User: The target is a (2Fe-2S) ferredoxin domain-containing protein from the Terrabacteria group.

Target sequence: MDKLEVSICVGSSCHLKGSREVIEEAREQIDRLHLQDKIELKAAFCFGQCGHDGVTFKINDEIIPGITKEKVASLFEDTILPLVK

Starting nanobody, numbered sequentially: EVQLVESGGGLVEAGGSLRLSCVASGLIESIGAMAWFRQVPGQEREFVSHIWLSYNLTYYADSVKGRFTISRDNAKNAMYLQMNELKPDDTAVYYCAADTDKVRLGYREEYMDFWGQGTQVTVSS

In silico complex, binder last:
Amino acid sequence: MDKLEVSICVGSSCHLKGSREVIEEAREQIDRLHLQDKIELKAAFCFGQCGHDGVTFKINDEIIPGITKEKVASLFEDTILPLVK
Amino acid sequence: EVQLVESGGGLVEAGGSLRLSCVASGLIESIGAMAWFRQVPGQEREFVSHIWLSYNLTYYADSVKGRFTISRDNAKNAMYLQMNELKPDDTAVYYCAADTDKVRLGYREEYMDFWGQGTQVTVSS
């Protein structure tokens, strides 16, 4: 089974602190849900969405903006888990 | 080609501190991330800490969080692991590793392209 690619924007300085917290939470969700063999987590630099509250994810070619630290768990439960099966 | 050399291991009493060093040489510009793993004989290698070099983004295993700190010295091409409040359960051979993917944020041992030979850390009670 090929791994699901999940990319997280680490863009301009306006998002860097938020991206760090979101990436940490994503890594913790991968550990909690035992997804290490099913997800490839990557950084991306191409999203110029500085006007949004939150961080942009790319999942299976879909761009999902506005992900805050508090929303990462539900993104995994509602969106990512169904795709890794 | 990248070479990694660990140093700084040794014997320390519980509650003590050690600082491990990993010096990189060769094609060091190819390195995207570095990590520490540890292994107790007869057990699988265990993740300890990871640093993604683009923004020095760090991550730690739960068992060491708050006690260990990963850092870099760019001038010396070195990575460090500061280990505080050491416990007997921290006894292991510690390995430095490097991932040449510039954008991968994962820390699986399978992602690591280069490994050091290891340095022994022994924590006595």

Expert: All structures and binding changes here are computed predictions, not observations.

User: The binder's CDR3 residue Leu105 nestles against target Ile23, Leu41, Lys42 and Ala43, and its backbone hydrogen-bonds to Arg27 and Leu41. Does L105G make a better binder?

Expert: No, it is predicted to be far worse, with no reliable binding arrangement. Glycine probably leaves a hydrophobic patch uncovered and loosens the loop. The starting design remains the template, meaning the best so far.

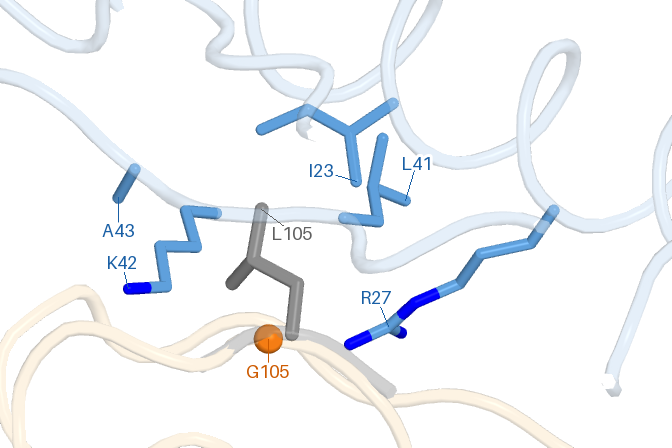
L105G overlaid on the template's pose near target Ile23, Arg27 and Leu41, with the old side chain gray, the new orange and target residues blue. In every panel, a dashed line is a polar contact in that particular model; the text goes by what most predictions agree on, which may be fewer bonds.

User: Binder Arg104 forms a salt bridge with target Glu40. Does R104G give better affinity?

Expert: No, predicted affinity is much poorer, and the mutant finds no convincing pose. Losing the charge pair and making the loop more flexible may both contribute.

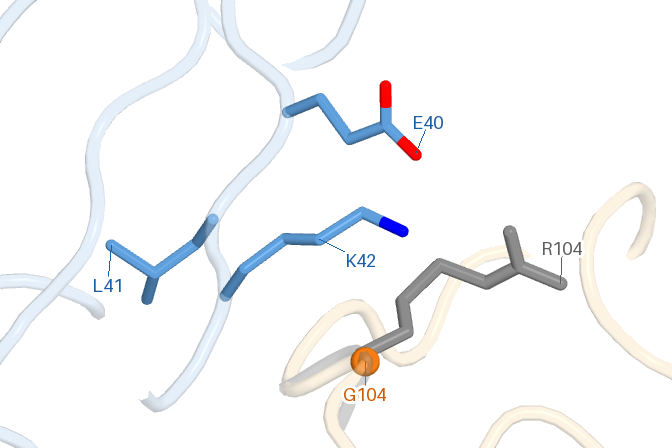
R104G beside target Glu40, Leu41 and Lys42.

User: In the binder's CDR2, Tyr55 rests against target Val10, Leu16 and Phe45. Does Y55L undermine binding?

Expert: No, it keeps pace in the prediction, though it isn't adopted. Leucine loses Phe45 but still meets Val10 and Leu16, and its backbone hydrogen-bonds to target Arg20. A sizeable nonpolar side chain seems sufficient.

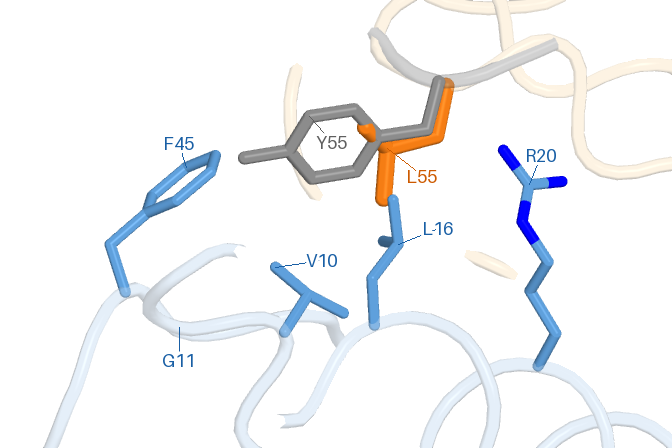
L55 replacing tyrosine (Y55L) near target Val10, Leu16, Arg20 and Phe45.

User: Is binding better after R104Y, which replaces the arginine paired with target Glu40?

Expert: No, it's predicted to be worse. Tyrosine leans against Glu40 and binder Tyr111 gains a hydrogen bond to it, but neither supplies a positive charge, the likely shortfall. Binder Asp62 also ends up near the like-charged target Glu28.

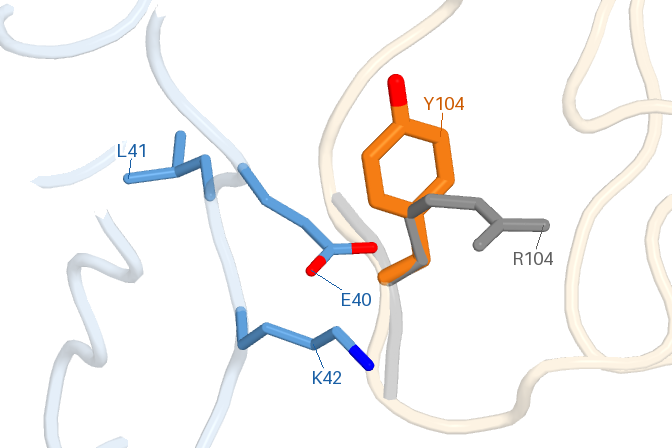
R104Y next to target Glu40, Leu41 and Lys42.

User: Binder Ser54, in CDR2, has no consistent contact with the target. Does S54A improve complementarity?

Expert: No, computed binding is essentially unchanged. Alanine makes no lasting contact either, so the hydroxyl appears dispensable. The template keeps serine.

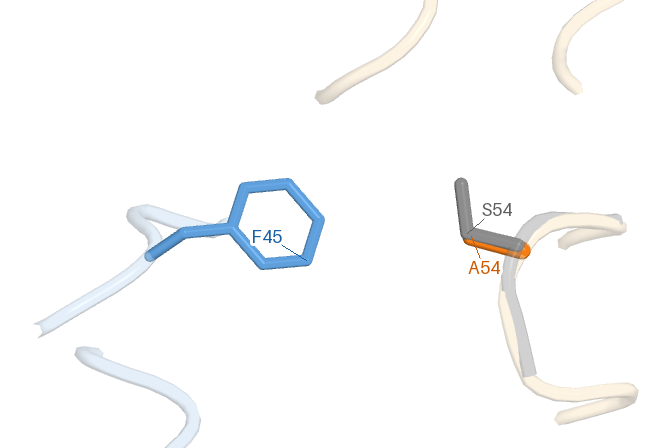
S54A with target Phe45.

User: The binder's CDR3 residue Tyr107 hydrogen-bonds to target Asp31. Is the Y107T mutant worse at binding?

Expert: No, it is predicted to be about equivalent, and tyrosine stays. Threonine gives up that bond and only grazes target Arg27, so the bond seems inessential with this small polar replacement.

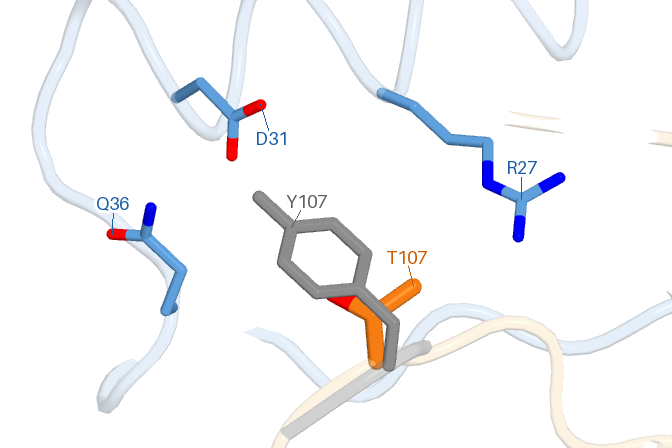
Y107T near target Arg27, Asp31 and Gln36.

User: Binder His50, in CDR2, hydrogen-bonds to target Arg27. Does H50E make a better binder?

Expert: No, a far worse one by prediction. Glutamate does form a salt bridge with Arg27, but binder Leu57 loses its contact with target Ile23, and binder Tyr59 no longer rests against target Glu28. The disturbed packing, and perhaps the cost of burying a charge, may outweigh the new pairing.

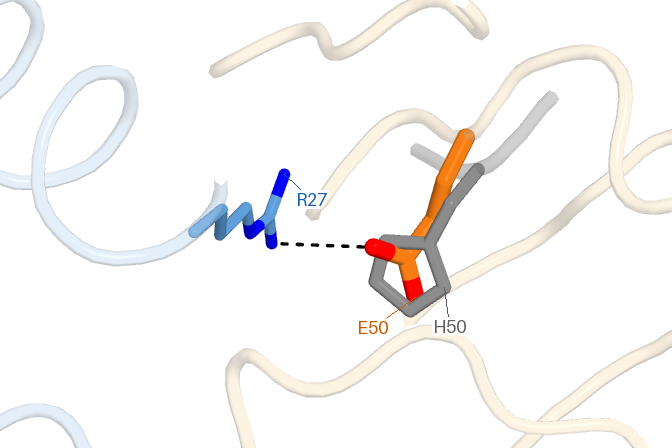
H50E with target Arg27.

User: Does L105I give better affinity than the binder's leucine, which touches target Ile23, Leu41, Lys42 and Ala43?

Expert: No, expected affinity is poorer. Isoleucine keeps both backbone hydrogen bonds and most contacts but misses Ala43. Elsewhere, binder Arg104 settles against target Glu40, and binder Asp62 approaches the like-charged target Glu28. Isoleucine branches closer to the backbone, so shape probably matters alongside hydrophobicity.

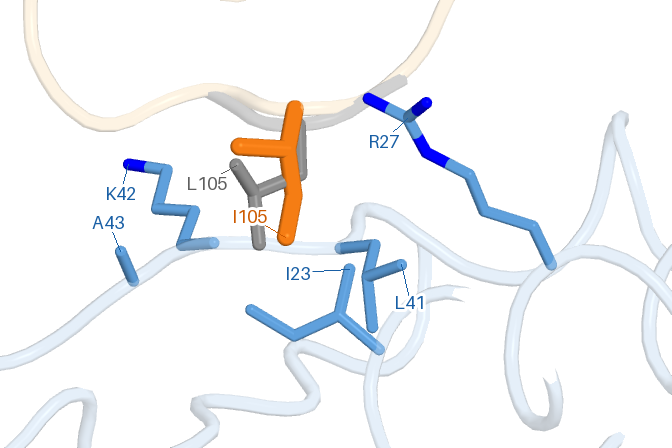
L105I among target Ile23, Arg27, Leu41, Lys42 and Ala43.

User: Binder Val103, in CDR3, touches target Ala43, and their backbones share a hydrogen bond. Does V103L undermine binding?

Expert: No, modelled binding holds level. Leucine keeps both interactions and reaches target Phe45, while binder Asp101 gains a salt bridge with target Lys42 and binder Tyr59 presses against target Asp31. These extra contacts bring no evident benefit, and valine stays.

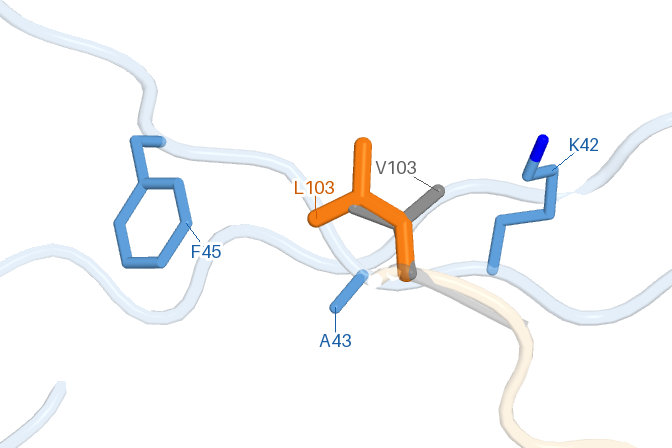
V103L beside target Lys42, Ala43 and Phe45.

User: Is binding better after L105K, replacing the leucine that lies against target Ile23 and the Leu41 to Ala43 strand?

Expert: No, it's predicted to be much worse, with no dependable pose. Lysine would bring a positive charge into a largely nonpolar site near target Arg27 and Lys42, which is probably costly.

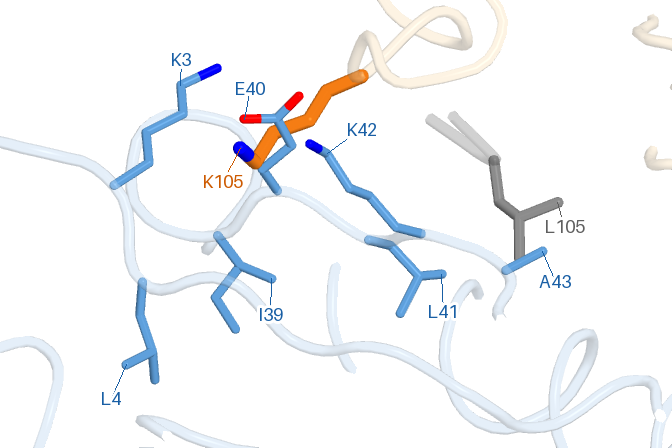
L105K superimposed on the template's pose near target Glu40, Leu41, Lys42 and Ala43.

User: The binder's CDR2 residue Leu57 contacts target Arg20 and Ile23. Does L57Y improve complementarity?

Expert: Yes, predicted binding improves, and this mutant becomes the template. Tyrosine keeps both contacts and extends to target His15 and Ser19, touching and hydrogen-bonding to each. Binder Asn56 also gains a backbone hydrogen bond to Arg20. The ring probably helps by covering more of this helical surface.

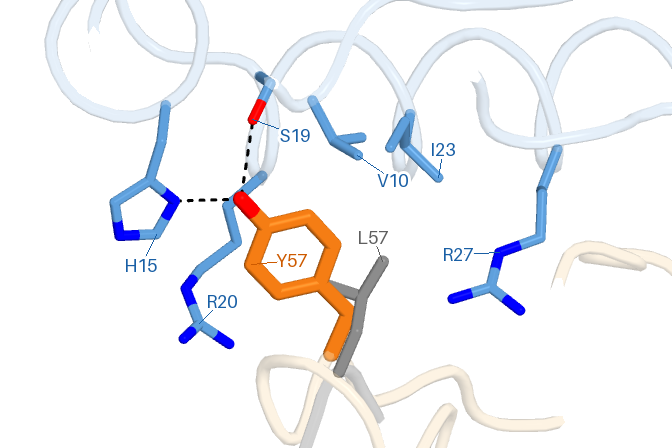
L57Y with target His15, Ser19, Arg20 and Ile23.

User: Binder Tyr107 still hydrogen-bonds to target Asp31. Is the Y107F mutant worse than the new template?

Expert: Yes, it is predicted to be worse. Phenylalanine loses that bond and lies against target Arg27, while binder Tyr59 loses a hydrogen bond to Arg27's backbone. Since threonine was tolerated, albeit on the earlier template, the problem may be a purely nonpolar ring in charged surroundings.

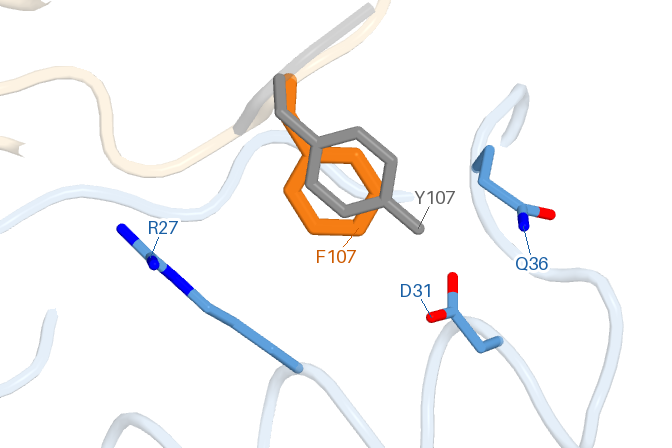
Y107F near target Arg27, Asp31 and Gln36.

User: Binder Asn56 hydrogen-bonds through its backbone to target Arg20. Does N56D make a better binder?

Expert: No, it's predicted to be much the same, so asparagine stays. Aspartate keeps the bond and adds no salt bridge, which fits a position that contributes through its backbone.

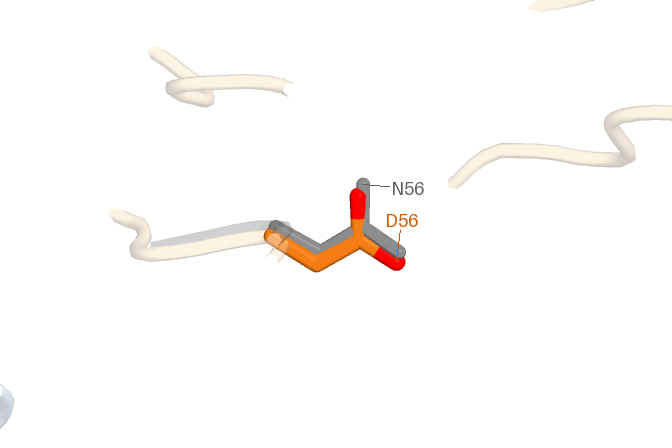
N56D, with no target residue close enough to draw.

User: Binder Tyr55 now touches target Val10 and His15, hydrogen-bonds to Val10's backbone, and bonds through its own backbone to target Arg20. Does Y55S give better affinity?

Expert: No, computed affinity is far poorer. Serine holds no stable contact with the target. Given that leucine was tolerated, the likely cause is lost nonpolar bulk.

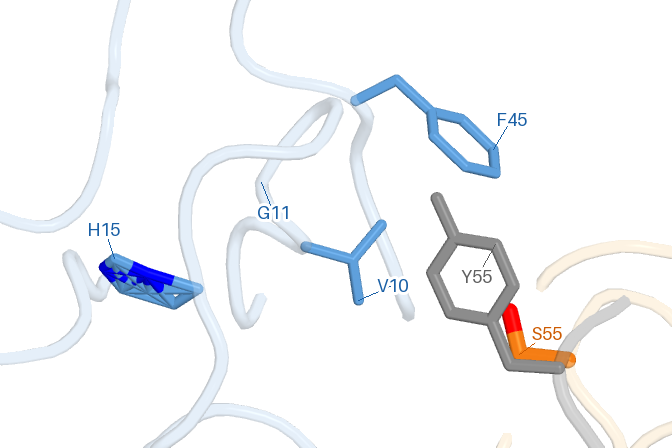
Y55S near target Val10, Gly11, His15 and Phe45.

User: Does L105Q undermine what the binder's leucine does against target Ile23, Leu41, Lys42 and Ala43?

Expert: Yes, severely in the prediction, leaving no trustworthy pose. Glutamine is uncharged and roughly leucine's size, so its polar amide is the probable mismatch.

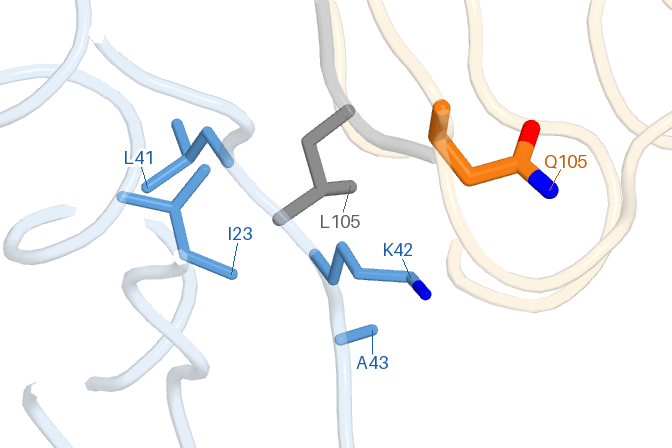
L105Q laid over the template's pose by target Ile23, Leu41, Lys42 and Ala43.

User: The binder's CDR3 residue Arg108 lies against target Gln36 and forms a salt bridge with target Asp37. Is binding better after R108M?

Expert: Better, yes, as predicted, so the template now carries L57Y/R108M. Methionine keeps the Gln36 contact and loses the salt bridge. The contacts don't explain the gain, though an exposed salt bridge can be worth little.

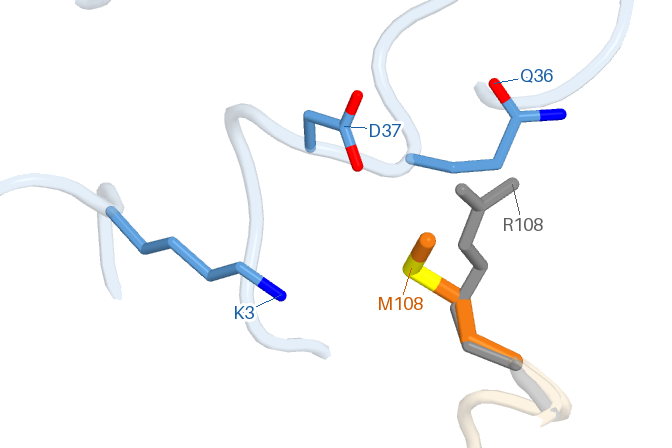
R108M with target Lys3, Gln36 and Asp37.

User: Binder Tyr57 contacts target His15, Ser19, Arg20 and Ile23, hydrogen-bonding to the first two. Does Y57F improve complementarity?

Expert: No, modelled binding is about unchanged, and tyrosine is kept. Phenylalanine loses His15 and both hydrogen bonds but retains the other contacts. Binder Tyr55 also loses its His15 contact and its bond to target Val10. This suggests that the ring, more than the hydroxyl, explains the advantage over leucine.

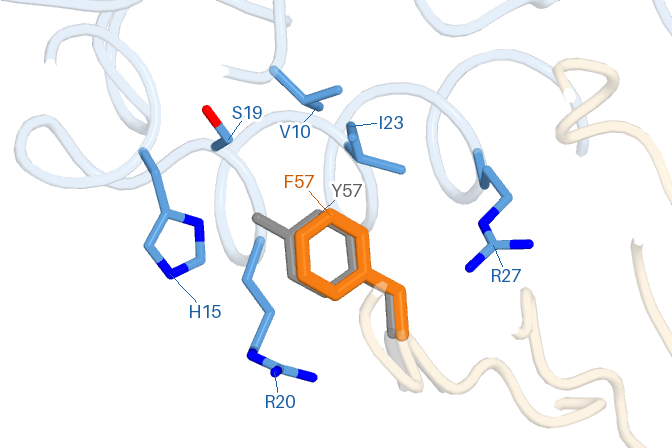
Y57F near target His15, Ser19, Arg20 and Ile23.

User: Binder Tyr55 engages target Val10 and His15, with a backbone bond to target Arg20. Is the Y55M mutant worse at binding?

Expert: No, it is predicted to be roughly equivalent, and the template stands. Methionine retains only the Arg20 bond, which serine lost. Nonpolar bulk may help hold the loop in place even without steady side-chain contacts.

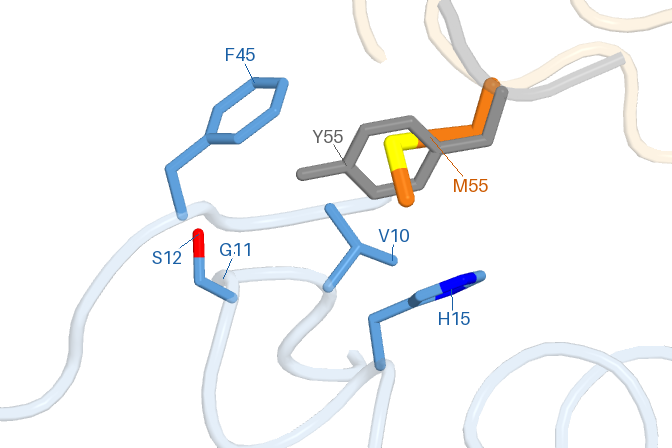
Y55M near target Val10, His15 and Phe45.

User: Which design is best overall?

Expert: L57Y/R108M, which has a confidently modelled interface and is predicted to bind better than the start.

Final sequence: EVQLVESGGGLVEAGGSLRLSCVASGLIESIGAMAWFRQVPGQEREFVSHIWLSYNYTYYADSVKGRFTISRDNAKNAMYLQMNELKPDDTAVYYCAADTDKVRLGYMEEYMDFWGQGTQVTVSS

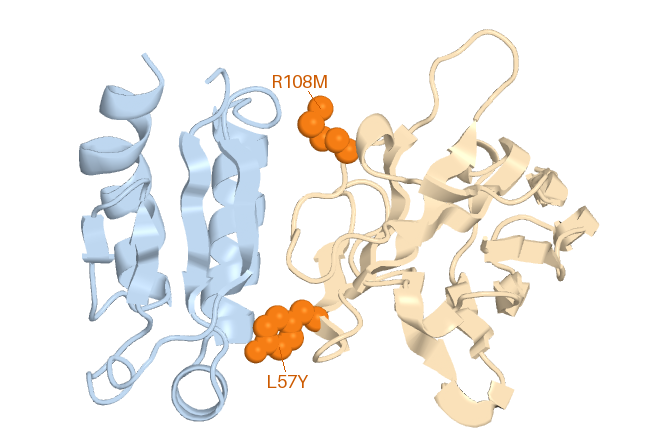
The final complex, with the target pale blue, the binder pale orange and the changed side chains as orange spheres.

User: What does this target want from a binder?

Expert: The predictions favor a CDR3 lying along the target's Glu40 to Ala43 strand, held by backbone hydrogen bonds from binder positions 103 and 105. Position 105 needs leucine, with even isoleucine falling short, and 104 does best with arginine facing target Glu40. Position 103 accepts valine or leucine, 107 tyrosine or threonine, and 108 prefers methionine to arginine.

In CDR2, they favor an aromatic ring at 57 against target Ser19, Arg20 and Ile23, a bulky, mostly nonpolar residue at 55, and histidine at 50 beside target Arg27. Positions 54 and 56 tolerate the conservative changes tried.

They argue against glycine or polar side chains at 105, losing the charge at 104, serine at 55, phenylalanine at 107, and glutamate at 50, despite the salt bridge it forms.